Nanobody mutations at a strand surface of HslJ

The site on heat shock protein HslJ from Brucellaceae poses a problem of shape and charge. Its strands are rich in glycine and offer few large side chains to grip, so a binder must find purchase on exposed backbone and methionine, between loops bearing acidic and basic groups. All structures and outcomes here are computed predictions, and real binding may differ.

Target: MPFNFTKLIQPAALSAGLLLASFGATQAAETGIYGNWVAERIQGQKVSAKVQSTLDIAKDGNITGNAGCNQYMGGMEIKGETIKVQPAGSTRMACPPAQMQQDSKFHAALGTVTSWKISKGKLILTDAKKREVLRLKRV

Starting nanobody: EVQLVESGGGLVQTGGSLRLSCTASGSDSDLSPQGWYRQVPGTQYELVAGIDDDGDTLYEDSVKGRFTISRDNAKNTLYLQMNSLKPEDTGMYYCAGWSPARRRWSWGQGTQVTVSS

Co-folded model of the target and the binder:
Amino acid sequence: MPFNFTKLIQPAALSAGLLLASFGATQAAETGIYGNWVAERIQGQKVSAKVQSTLDIAKDGNITGNAGCNQYMGGMEIKGETIKVQPAGSTRMACPPAQMQQDSKFHAALGTVTSWKISKGKLILTDAKKREVLRLKRV
Amino acid sequence: EVQLVESGGGLVQTGGSLRLSCTASGSDSDLSPQGWYRQVPGTQYELVAGIDDDGDTLYEDSVKGRFTISRDNAKNTLYLQMNSLKPEDTGMYYCAGWSPARRRWSWGQGTQVTVSS
Repeated sequence: MPFNFTKLIQPAALSAGLLLASFGATQAAETGIYGNWVAERIQGQKVSAKVQSTLDIAKDGNITGNAGCNQYMGGMEIKGETIKVQPAGSTRMACPPAQMQQDSKFHAALGTVTSWKISKGKLILTDAKKREVLRLKRV
Repeated sequence: EVQLVESGGGLVQTGGSLRLSCTASGSDSDLSPQGWYRQVPGTQYELVAGIDDDGDTLYEDSVKGRFTISRDNAKNTLYLQMNSLKPEDTGMYYCAGWSPARRRWSWGQGTQVTVSS
């Protein structure tokens, strides 16, 4: 079975289970860009239900995930609402065309990101003209 | 300022082995995750192998079973053991790592691997 960095980030469920009494009051303060995300829209288009693109953003700014076919590593320098995305490298295995297409679109969109916001629990990544290029839900 | 220095590249026959090393030095040289990348001229960089703080690894499909990434924390050195080399493994190999303190990827200058038939 191939190793996948994303399996290291699996269980948000443990946090919810362990601290039920205290988390109810602080959930309105869910903040920020950090965490595990899965794309819902890429450059305005809804993603394929059969292809998952993920973005895991660590507090130190490194990013990892699967863009649709291939795993990638990269970084984000985050200052307030501004982001500088650092070059991402990825594996280069072959996949069916739909996976390859979404993988390519995800990387293209990610490379244009300069800012972010949270809207209705979704992470919205925007380009220099403030256009949404990625919309992601928290995992 | 972290400095990454690769070594161990060279010319080798098909079926041979090489061990690449990458030593990190300087301030803030605790890098994680780390990886090896390669570039064949005229192509994009390819992530060949990665390793994180927990020691979990990932490999490009074409090298799985032949290449092994490892890290010696006492020497601050990243390794890539490359066995059963093929001509398609020819390329410039770079080590790279994420610097939490600087919030940037740091890259080595690369070492050439050439596999002849």

Numbering is sequential along each chain. Initially, the binder's CDR3 tryptophans, Trp98 and Trp105, lie across the target's glycine-rich strands, while framework Leu47 and Glu60 meet the target's Ser90–Arg92 loop. Each mutant is compared with its parent, the best design up to that point. Mutated residues always belong to the binder.

1. The binder with Gln34 to Met, Gly50 to Ala and Asp52 to Asn should bind more avidly than the starting design. In CDR2, the Ala50 methyl rests on target Met73, which glycine only grazed. Met34 gives up a marginal contact with that methionine, and position 52 loses a charge without gaining a steady partner. Binder Tyr37 adds a hydrogen bond to the target's Ala88 backbone. Credit cannot be apportioned, and all three mutations carry forward.

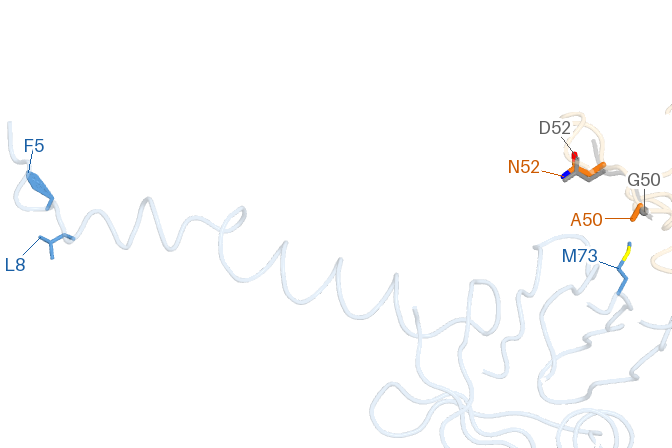
Gly50 to Ala and Asp52 to Asn, with old side chains gray, new ones orange, and target Phe5, Leu8 and Met73 blue. The close-ups each come from a single predicted structure, whose polar contacts are dashed; the text follows the consensus of the predictions, so the two can differ.

2. Changing Pro100 to Tyr and Arg104 to His is predicted to hurt binding severely. In the parent's CDR3, Pro100 leans on target Asp60 and Arg104 brushes target Gln86. The mutant cannot be placed reliably, so its contacts are unknown. Two new aromatic rings may disturb the loop, but neither can be blamed individually. The parent stays.

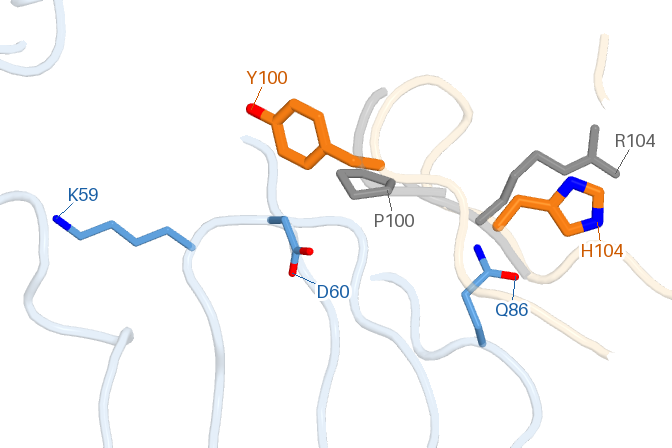
Pro100 to Tyr and Arg104 to His, with target Lys59, Asp60 and Gln86.

3. The form with Leu58 to Phe and Arg103 to Tyr is expected to perform far worse than the parent. Leu58 in CDR2 lies against target Gln71, and the Arg103 backbone hydrogen-bonds to target Gln86. No dependable binding geometry emerges for the mutant. Added bulk at 58, or loss of a positive charge near target Asp60, could be responsible. Both mutations are dropped.

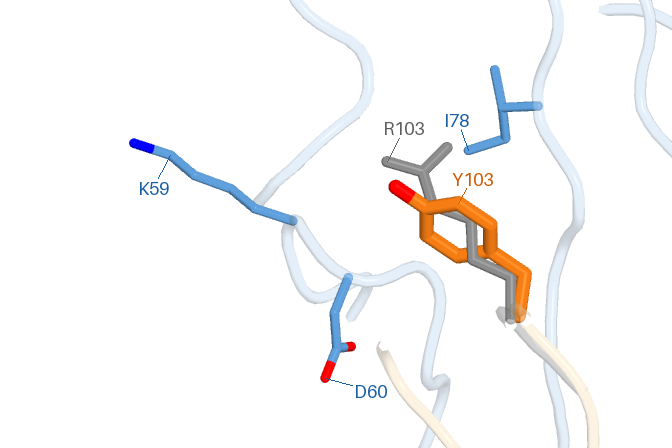
Arg103 to Tyr, laid onto the parent's pose, with target Lys59, Asp60 and Ile78.

4. With Ser32 to Ile and Arg103 to Gly, the modelled interaction is badly undermined. Ser32 in CDR1 sits at the fringe of target Asp60, a poor neighbor for a greasy side chain. Glycine removes the charge at 103 and may loosen the backbone that bonds to target Gln86. The mutant's placement is too uncertain to test either explanation, and the parent is kept.

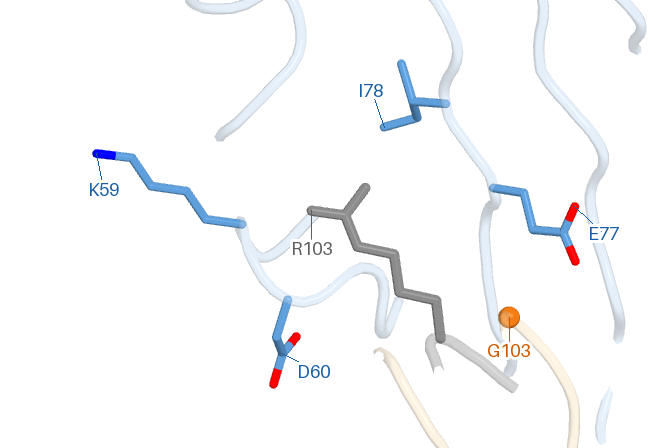
Arg103 to Gly, with target Lys59, Asp60, Glu77 and Ile78.

5. After Asp56 to Ser, the predicted interface is plausibly more stable. Neither side chain at this CDR2 position holds a steady target contact. Elsewhere, the binder's Trp105 backbone regains a hydrogen bond to target Gln86, while bonds from binder Tyr37 to target Ala88 and binder Gln44 to target Arg92 disappear. These shifts do not explain the gain, although shedding negative charge may contribute. This mutant becomes the parent.

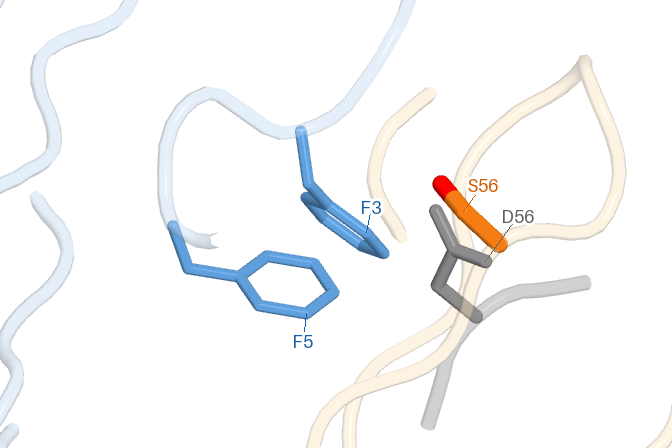
Asp56 to Ser, with target Phe3 and Phe5.

6. The binder with Pro33 to Leu and Arg103 to Lys should bind more avidly than the parent. Pro33 in CDR1 meets only target Asn62, whereas leucine also reaches Thr64 and Met73, plausibly burying more nonpolar surface. Arg103 lies against target Asp60 and bonds to the Lys59 backbone. Lysine instead bonds to the Asp60 backbone and lies along Glu77, a suitable setting for its charge; the backbone link to Gln86 persists. Binder Ser32 gains a hydrogen bond to target Asp60 and binder Tyr37 engages target Met73 and Ala88, though both CDR3 tryptophans lose some hydrogen bonding. Both mutations are adopted.

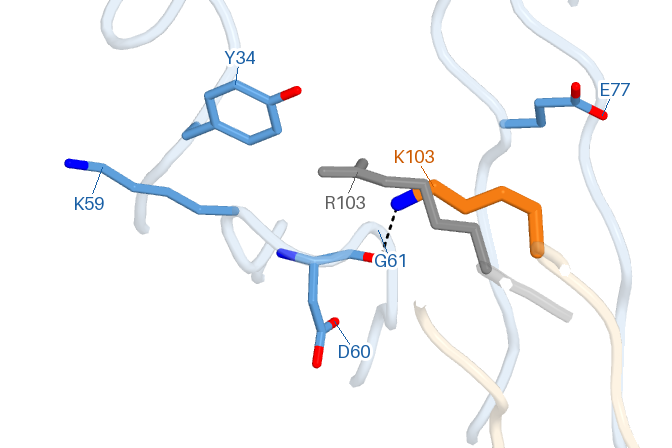
Arg103 to Lys, with target Lys59, Asp60, Gly61 and Glu77.

7. Changing Tyr59 to Trp and Pro100 to Gly is predicted to be neutral for binding. Tyr59 only skims target Gln71, while Trp59 hydrogen-bonds to it through its backbone. Gly100 largely surrenders proline's contact with target Asp60. Binder Ser32 and Trp105 gain bonds to target Asn62 and Gln86, respectively. Gains and losses may cancel, and the parent is unchanged.

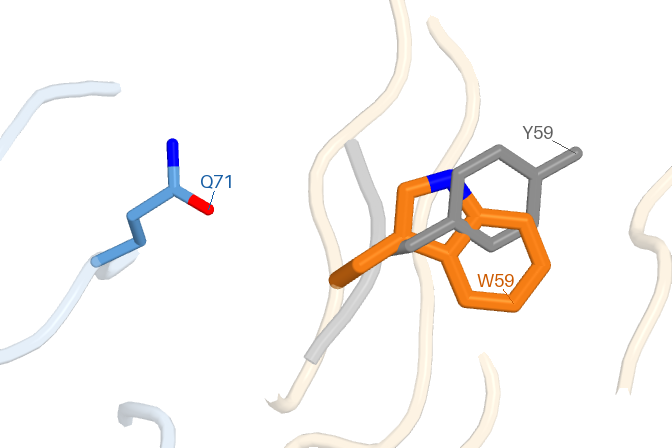
Tyr59 to Trp, with target Gln71.

8. The form with Asn52 to Asp and Trp98 to Tyr is expected to perform far worse than the parent. By this stage Asn52 hydrogen-bonds to target Asn62. Trp98 bonds to the target's Asp60 backbone and covers Gly61, Asn62, Gly75, Met76 and Gln86. The mutant finds no credible orientation. A smaller ring and a restored negative charge are both plausible causes, and neither mutation is kept.

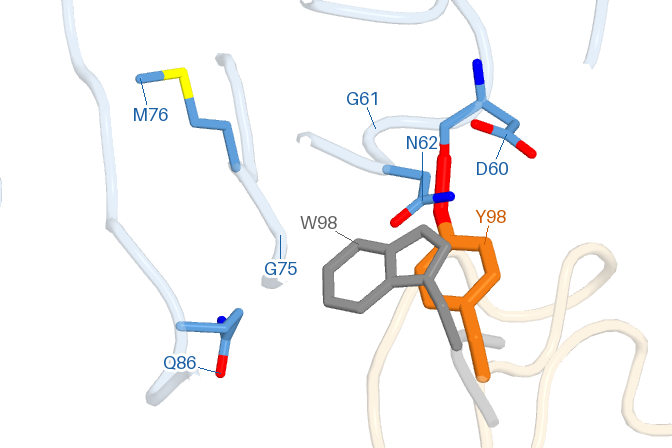
Trp98 to Tyr, with target Asp60, Gly61, Asn62, Gly75, Met76 and Gln86.

9. With Ala50 to Gly and Asp53 to Asn, the modelled interaction is reinforced. Asp53 in CDR2 places a negative charge near target Asp60, and neutral asparagine presumably relieves the repulsion while making little contact itself. Gly50 mostly withdraws from target Met73, but binder Leu58 now reaches it. Binder Ser32 gains a bond to target Asn62, and binder Trp105 one to the target's Gly74 backbone. The methyl at 50 thus appears dispensable. Both mutations enter the parent.

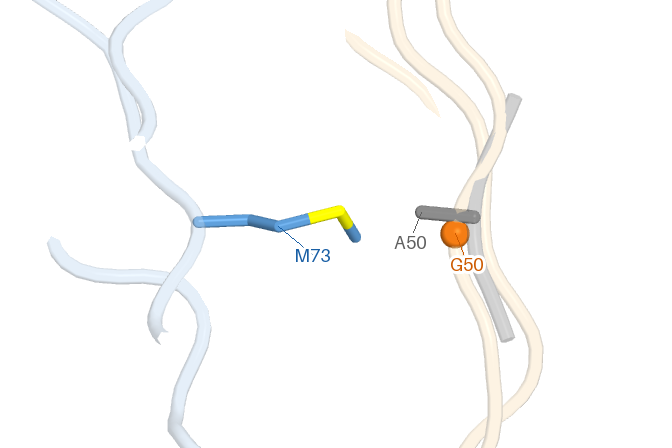
Ala50 to Gly, with target Met73.

10. After Ser32 to Asp and Tyr59 to His, the predicted interface is plausibly less stable. Ser32 hydrogen-bonds to target Asp60 and Asn62. Aspartate keeps the Asn62 bond but presses a like charge against Asp60. His59 loses the backbone bond that Tyr59 now makes to target Gln71, and binder Asn52, Leu58 and Trp98 also shed contacts. Repulsion is a likely contributor, though not isolated here. The parent stands.

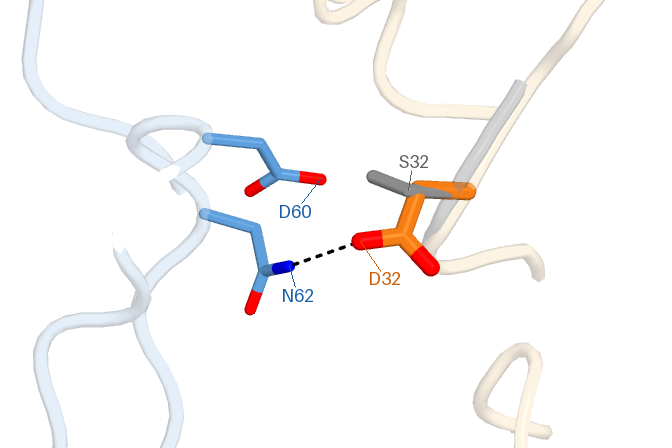
Ser32 to Asp, with target Asp60 and Asn62.

11. The binder with Trp105 to Phe should bind about as avidly as the parent. Phenylalanine still covers target Gly74 and Ala88, but lacks tryptophan's contact with Met73 and its hydrogen bonds to Gly74 and Gln86. A flat ring over these small residues may be the main requirement. Trp105 is retained.

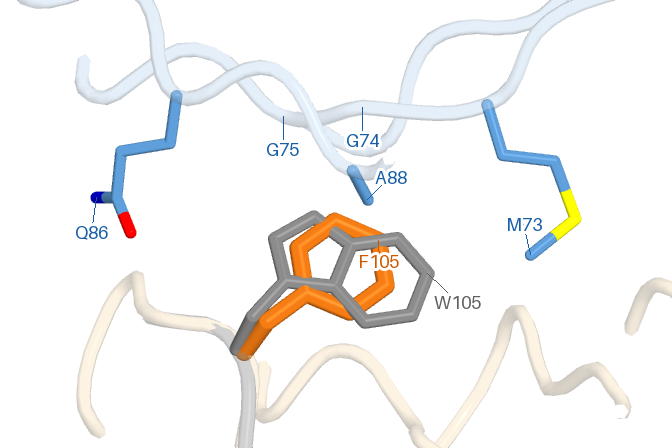
Trp105 to Phe, with target Met73, Gly74, Gly75, Gln86 and Ala88.

12. The Pro100 to Arg change is predicted to be neutral for binding. Both residues rest against target Asp60. Despite its complementary charge, arginine adds no hydrogen bond, perhaps because it remains largely solvated. Proline stays.

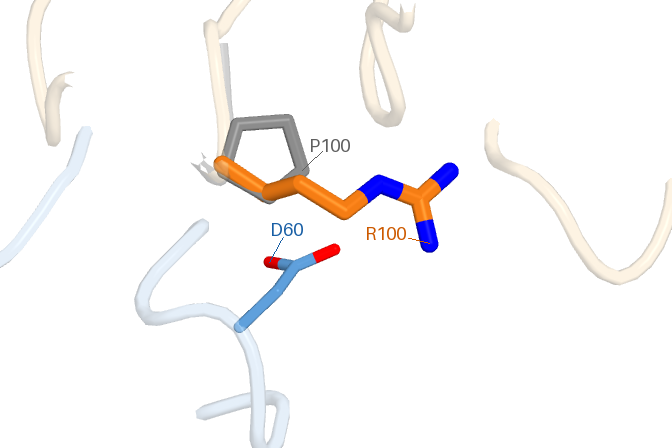
Pro100 to Arg, with target Asp60.

13. The Arg104 to Gln form is expected to perform on a par with the parent. Either side chain makes only glancing contact with target Gln86, suggesting that a positive charge is unnecessary here. The mutation is not carried forward.

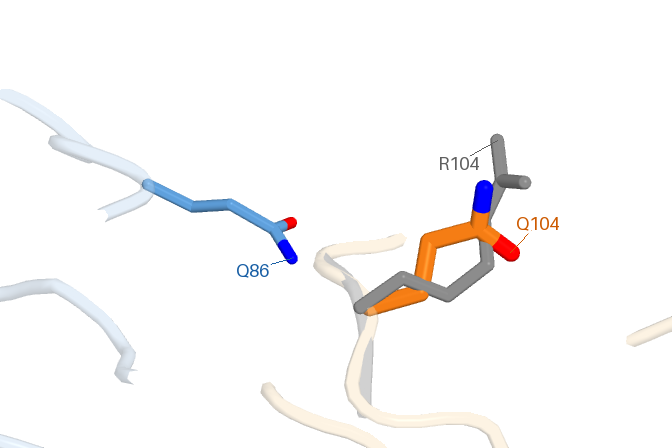
Arg104 to Gln, with target Gln86.

14. With Gly35 to Phe and Arg104 to Asp, the modelled interaction is severely undermined. Gly35 in CDR1 lies just within reach of target Met73, where a phenyl ring may have no room. Asp104 reverses a charge at the edge of target Gln86, a more drastic change than the tolerated glutamine. The mutant has no trustworthy placement, so the cause remains open and the parent is kept.

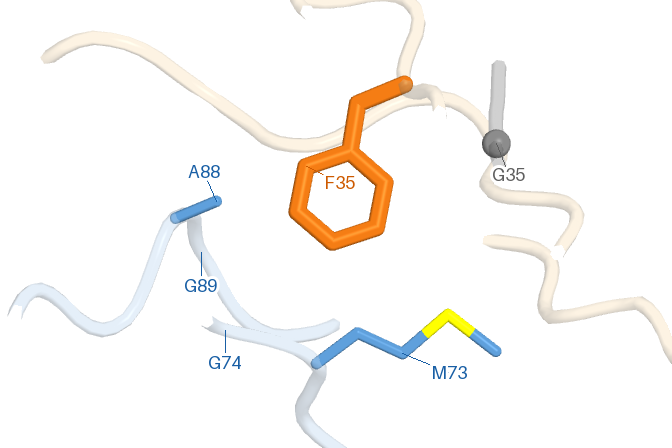
Gly35 to Phe, with target Met73, Gly74, Ala88 and Gly89.

15. After Leu33 to Tyr and Arg104 to Ser, the predicted interface is plausibly much less stable. Tyrosine meets the same target residues as leucine, Asn62, Thr64 and Met73, and serine remains as peripheral to Gln86 as arginine. However, binder Ser32 and Asn52 lose their hydrogen bonds to target Asn62, and binder Trp98 leaves target Met76. The larger ring may displace its neighbors, although Ser104 could also contribute. Neither mutation is adopted.

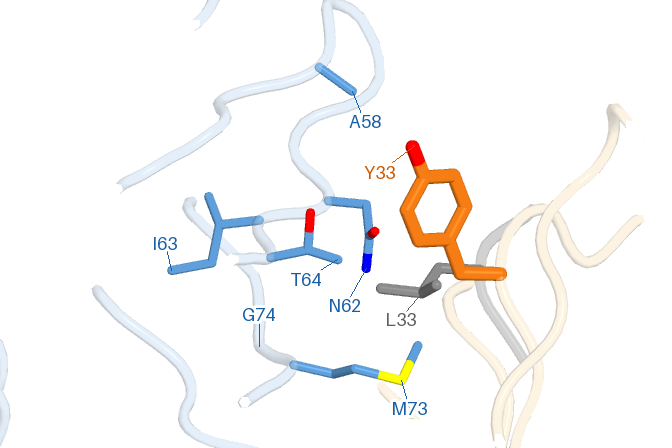
Leu33 to Tyr, with target Asn62, Thr64 and Met73.

16. The binder with Tyr59 to Phe should bind about as avidly as the parent. The hydrogen bond to target Gln71 comes from the binder's backbone and survives, so the hydroxyl appears unnecessary. Tyr59 remains.

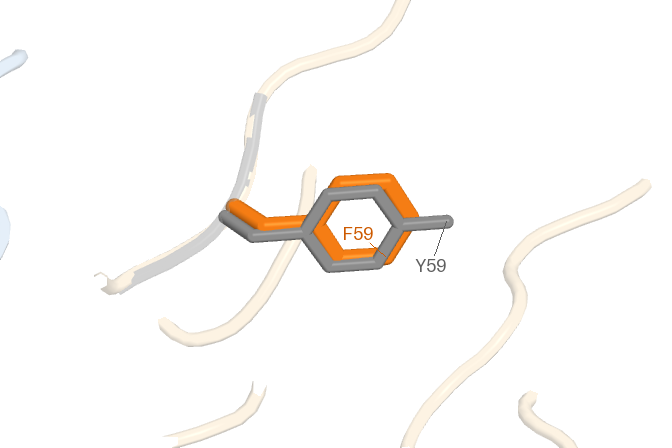
Tyr59 to Phe, with no target residue close enough to be drawn.

17. Changing Leu58 to Ala and Trp98 to Tyr is predicted to hurt binding greatly. Alanine loses target Met73 and scarcely reaches Gln71. Tyrosine still covers target Gly61, Asn62 and Gly75, but loses Met76, Gln86 and the bond to the Asp60 backbone. Binder Leu47 also parts from target Tyr72. Both mutations shrink the contact surface, which probably explains the loss, and both are discarded.

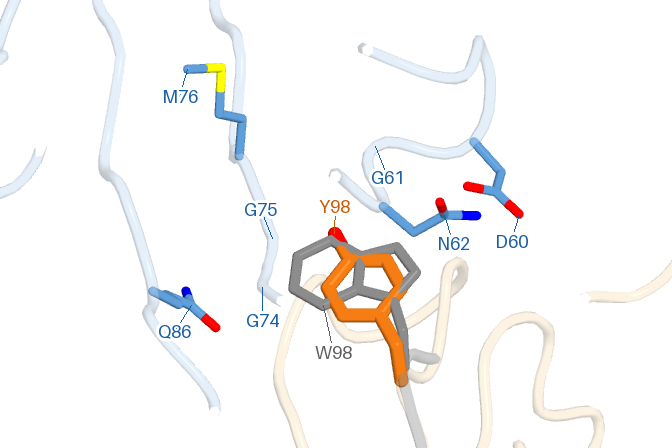
Trp98 to Tyr, with target Asp60, Gly61, Asn62, Gly75, Met76 and Gln86.

18. The form with Trp98 to Asn and Lys103 to His is expected to perform far worse than the parent. Asparagine hydrogen-bonds to target Asn62 but abandons the rest of the indole's footprint, and binder Asn52 loses its own bond to Asn62. Histidine keeps lysine's contacts with target Glu77 and Gln86 but loses the bond to the Asp60 backbone. CDR3 thus appears to release that end of the site. The parent is retained.

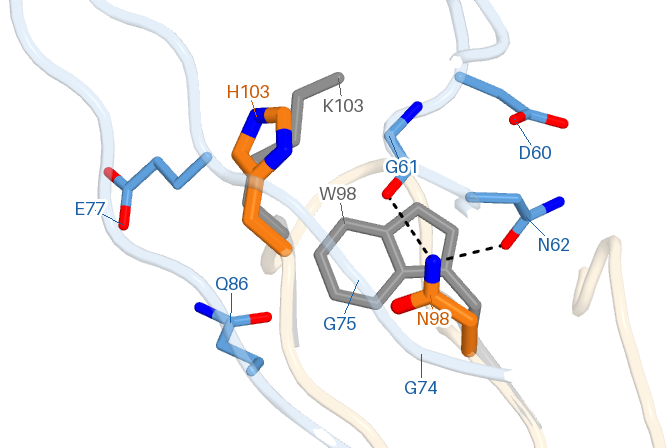
Trp98 to Asn and Lys103 to His, with target Asp60, Asn62, Glu77 and Gln86.

The best design overall is mutant 9, which has a confidently modelled interface and is predicted to bind far better than the start. It carries Pro33 to Leu, Gln34 to Met, Asp52 to Asn, Asp53 to Asn, Asp56 to Ser and Arg103 to Lys, with position 50 back to glycine.

Final nanobody: EVQLVESGGGLVQTGGSLRLSCTASGSDSDLSLMGWYRQVPGTQYELVAGINNDGSTLYEDSVKGRFTISRDNAKNTLYLQMNSLKPEDTGMYYCAGWSPARKRWSWGQGTQVTVSS

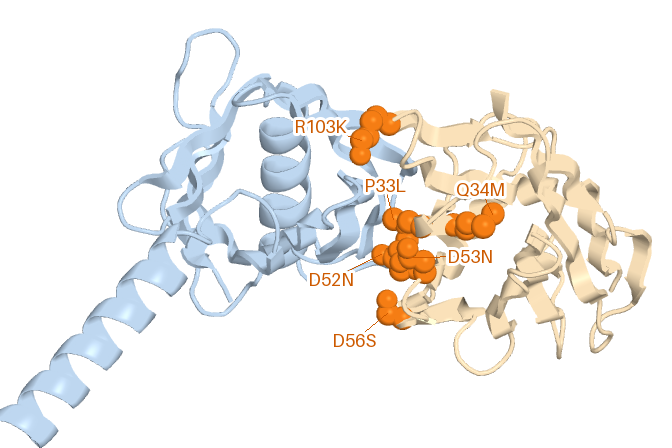
The final complex, with the target pale blue, the binder pale orange and side chains that differ from the start as orange spheres.

The predictions favor a binder that covers the target's glycine-rich strands with flat rings: tryptophan at binder position 98, and tryptophan or phenylalanine at 105. Target Met73 is best surrounded by binder Leu33, Tyr37, Leu47 and Leu58. Near target Asp60 and Asn62, neutral polar residues are preferred at binder positions 32, 52 and 53, with lysine at 103 lying along target Glu77. Framework Gln44, Glu46, Leu47, Glu60 and Asp61 hold the target's Ser90–Met93 loop, although none is tested by mutation. Binder positions 59, 100 and 104 tolerate some substitutions.

The predictions disfavor acidic side chains facing target Asp60, smaller residues at binder position 98, loss of the basic residue at 103, and new aromatic bulk at 33, 35 or 58. These cautions rest on combined mutations, so each individual cost remains an inference.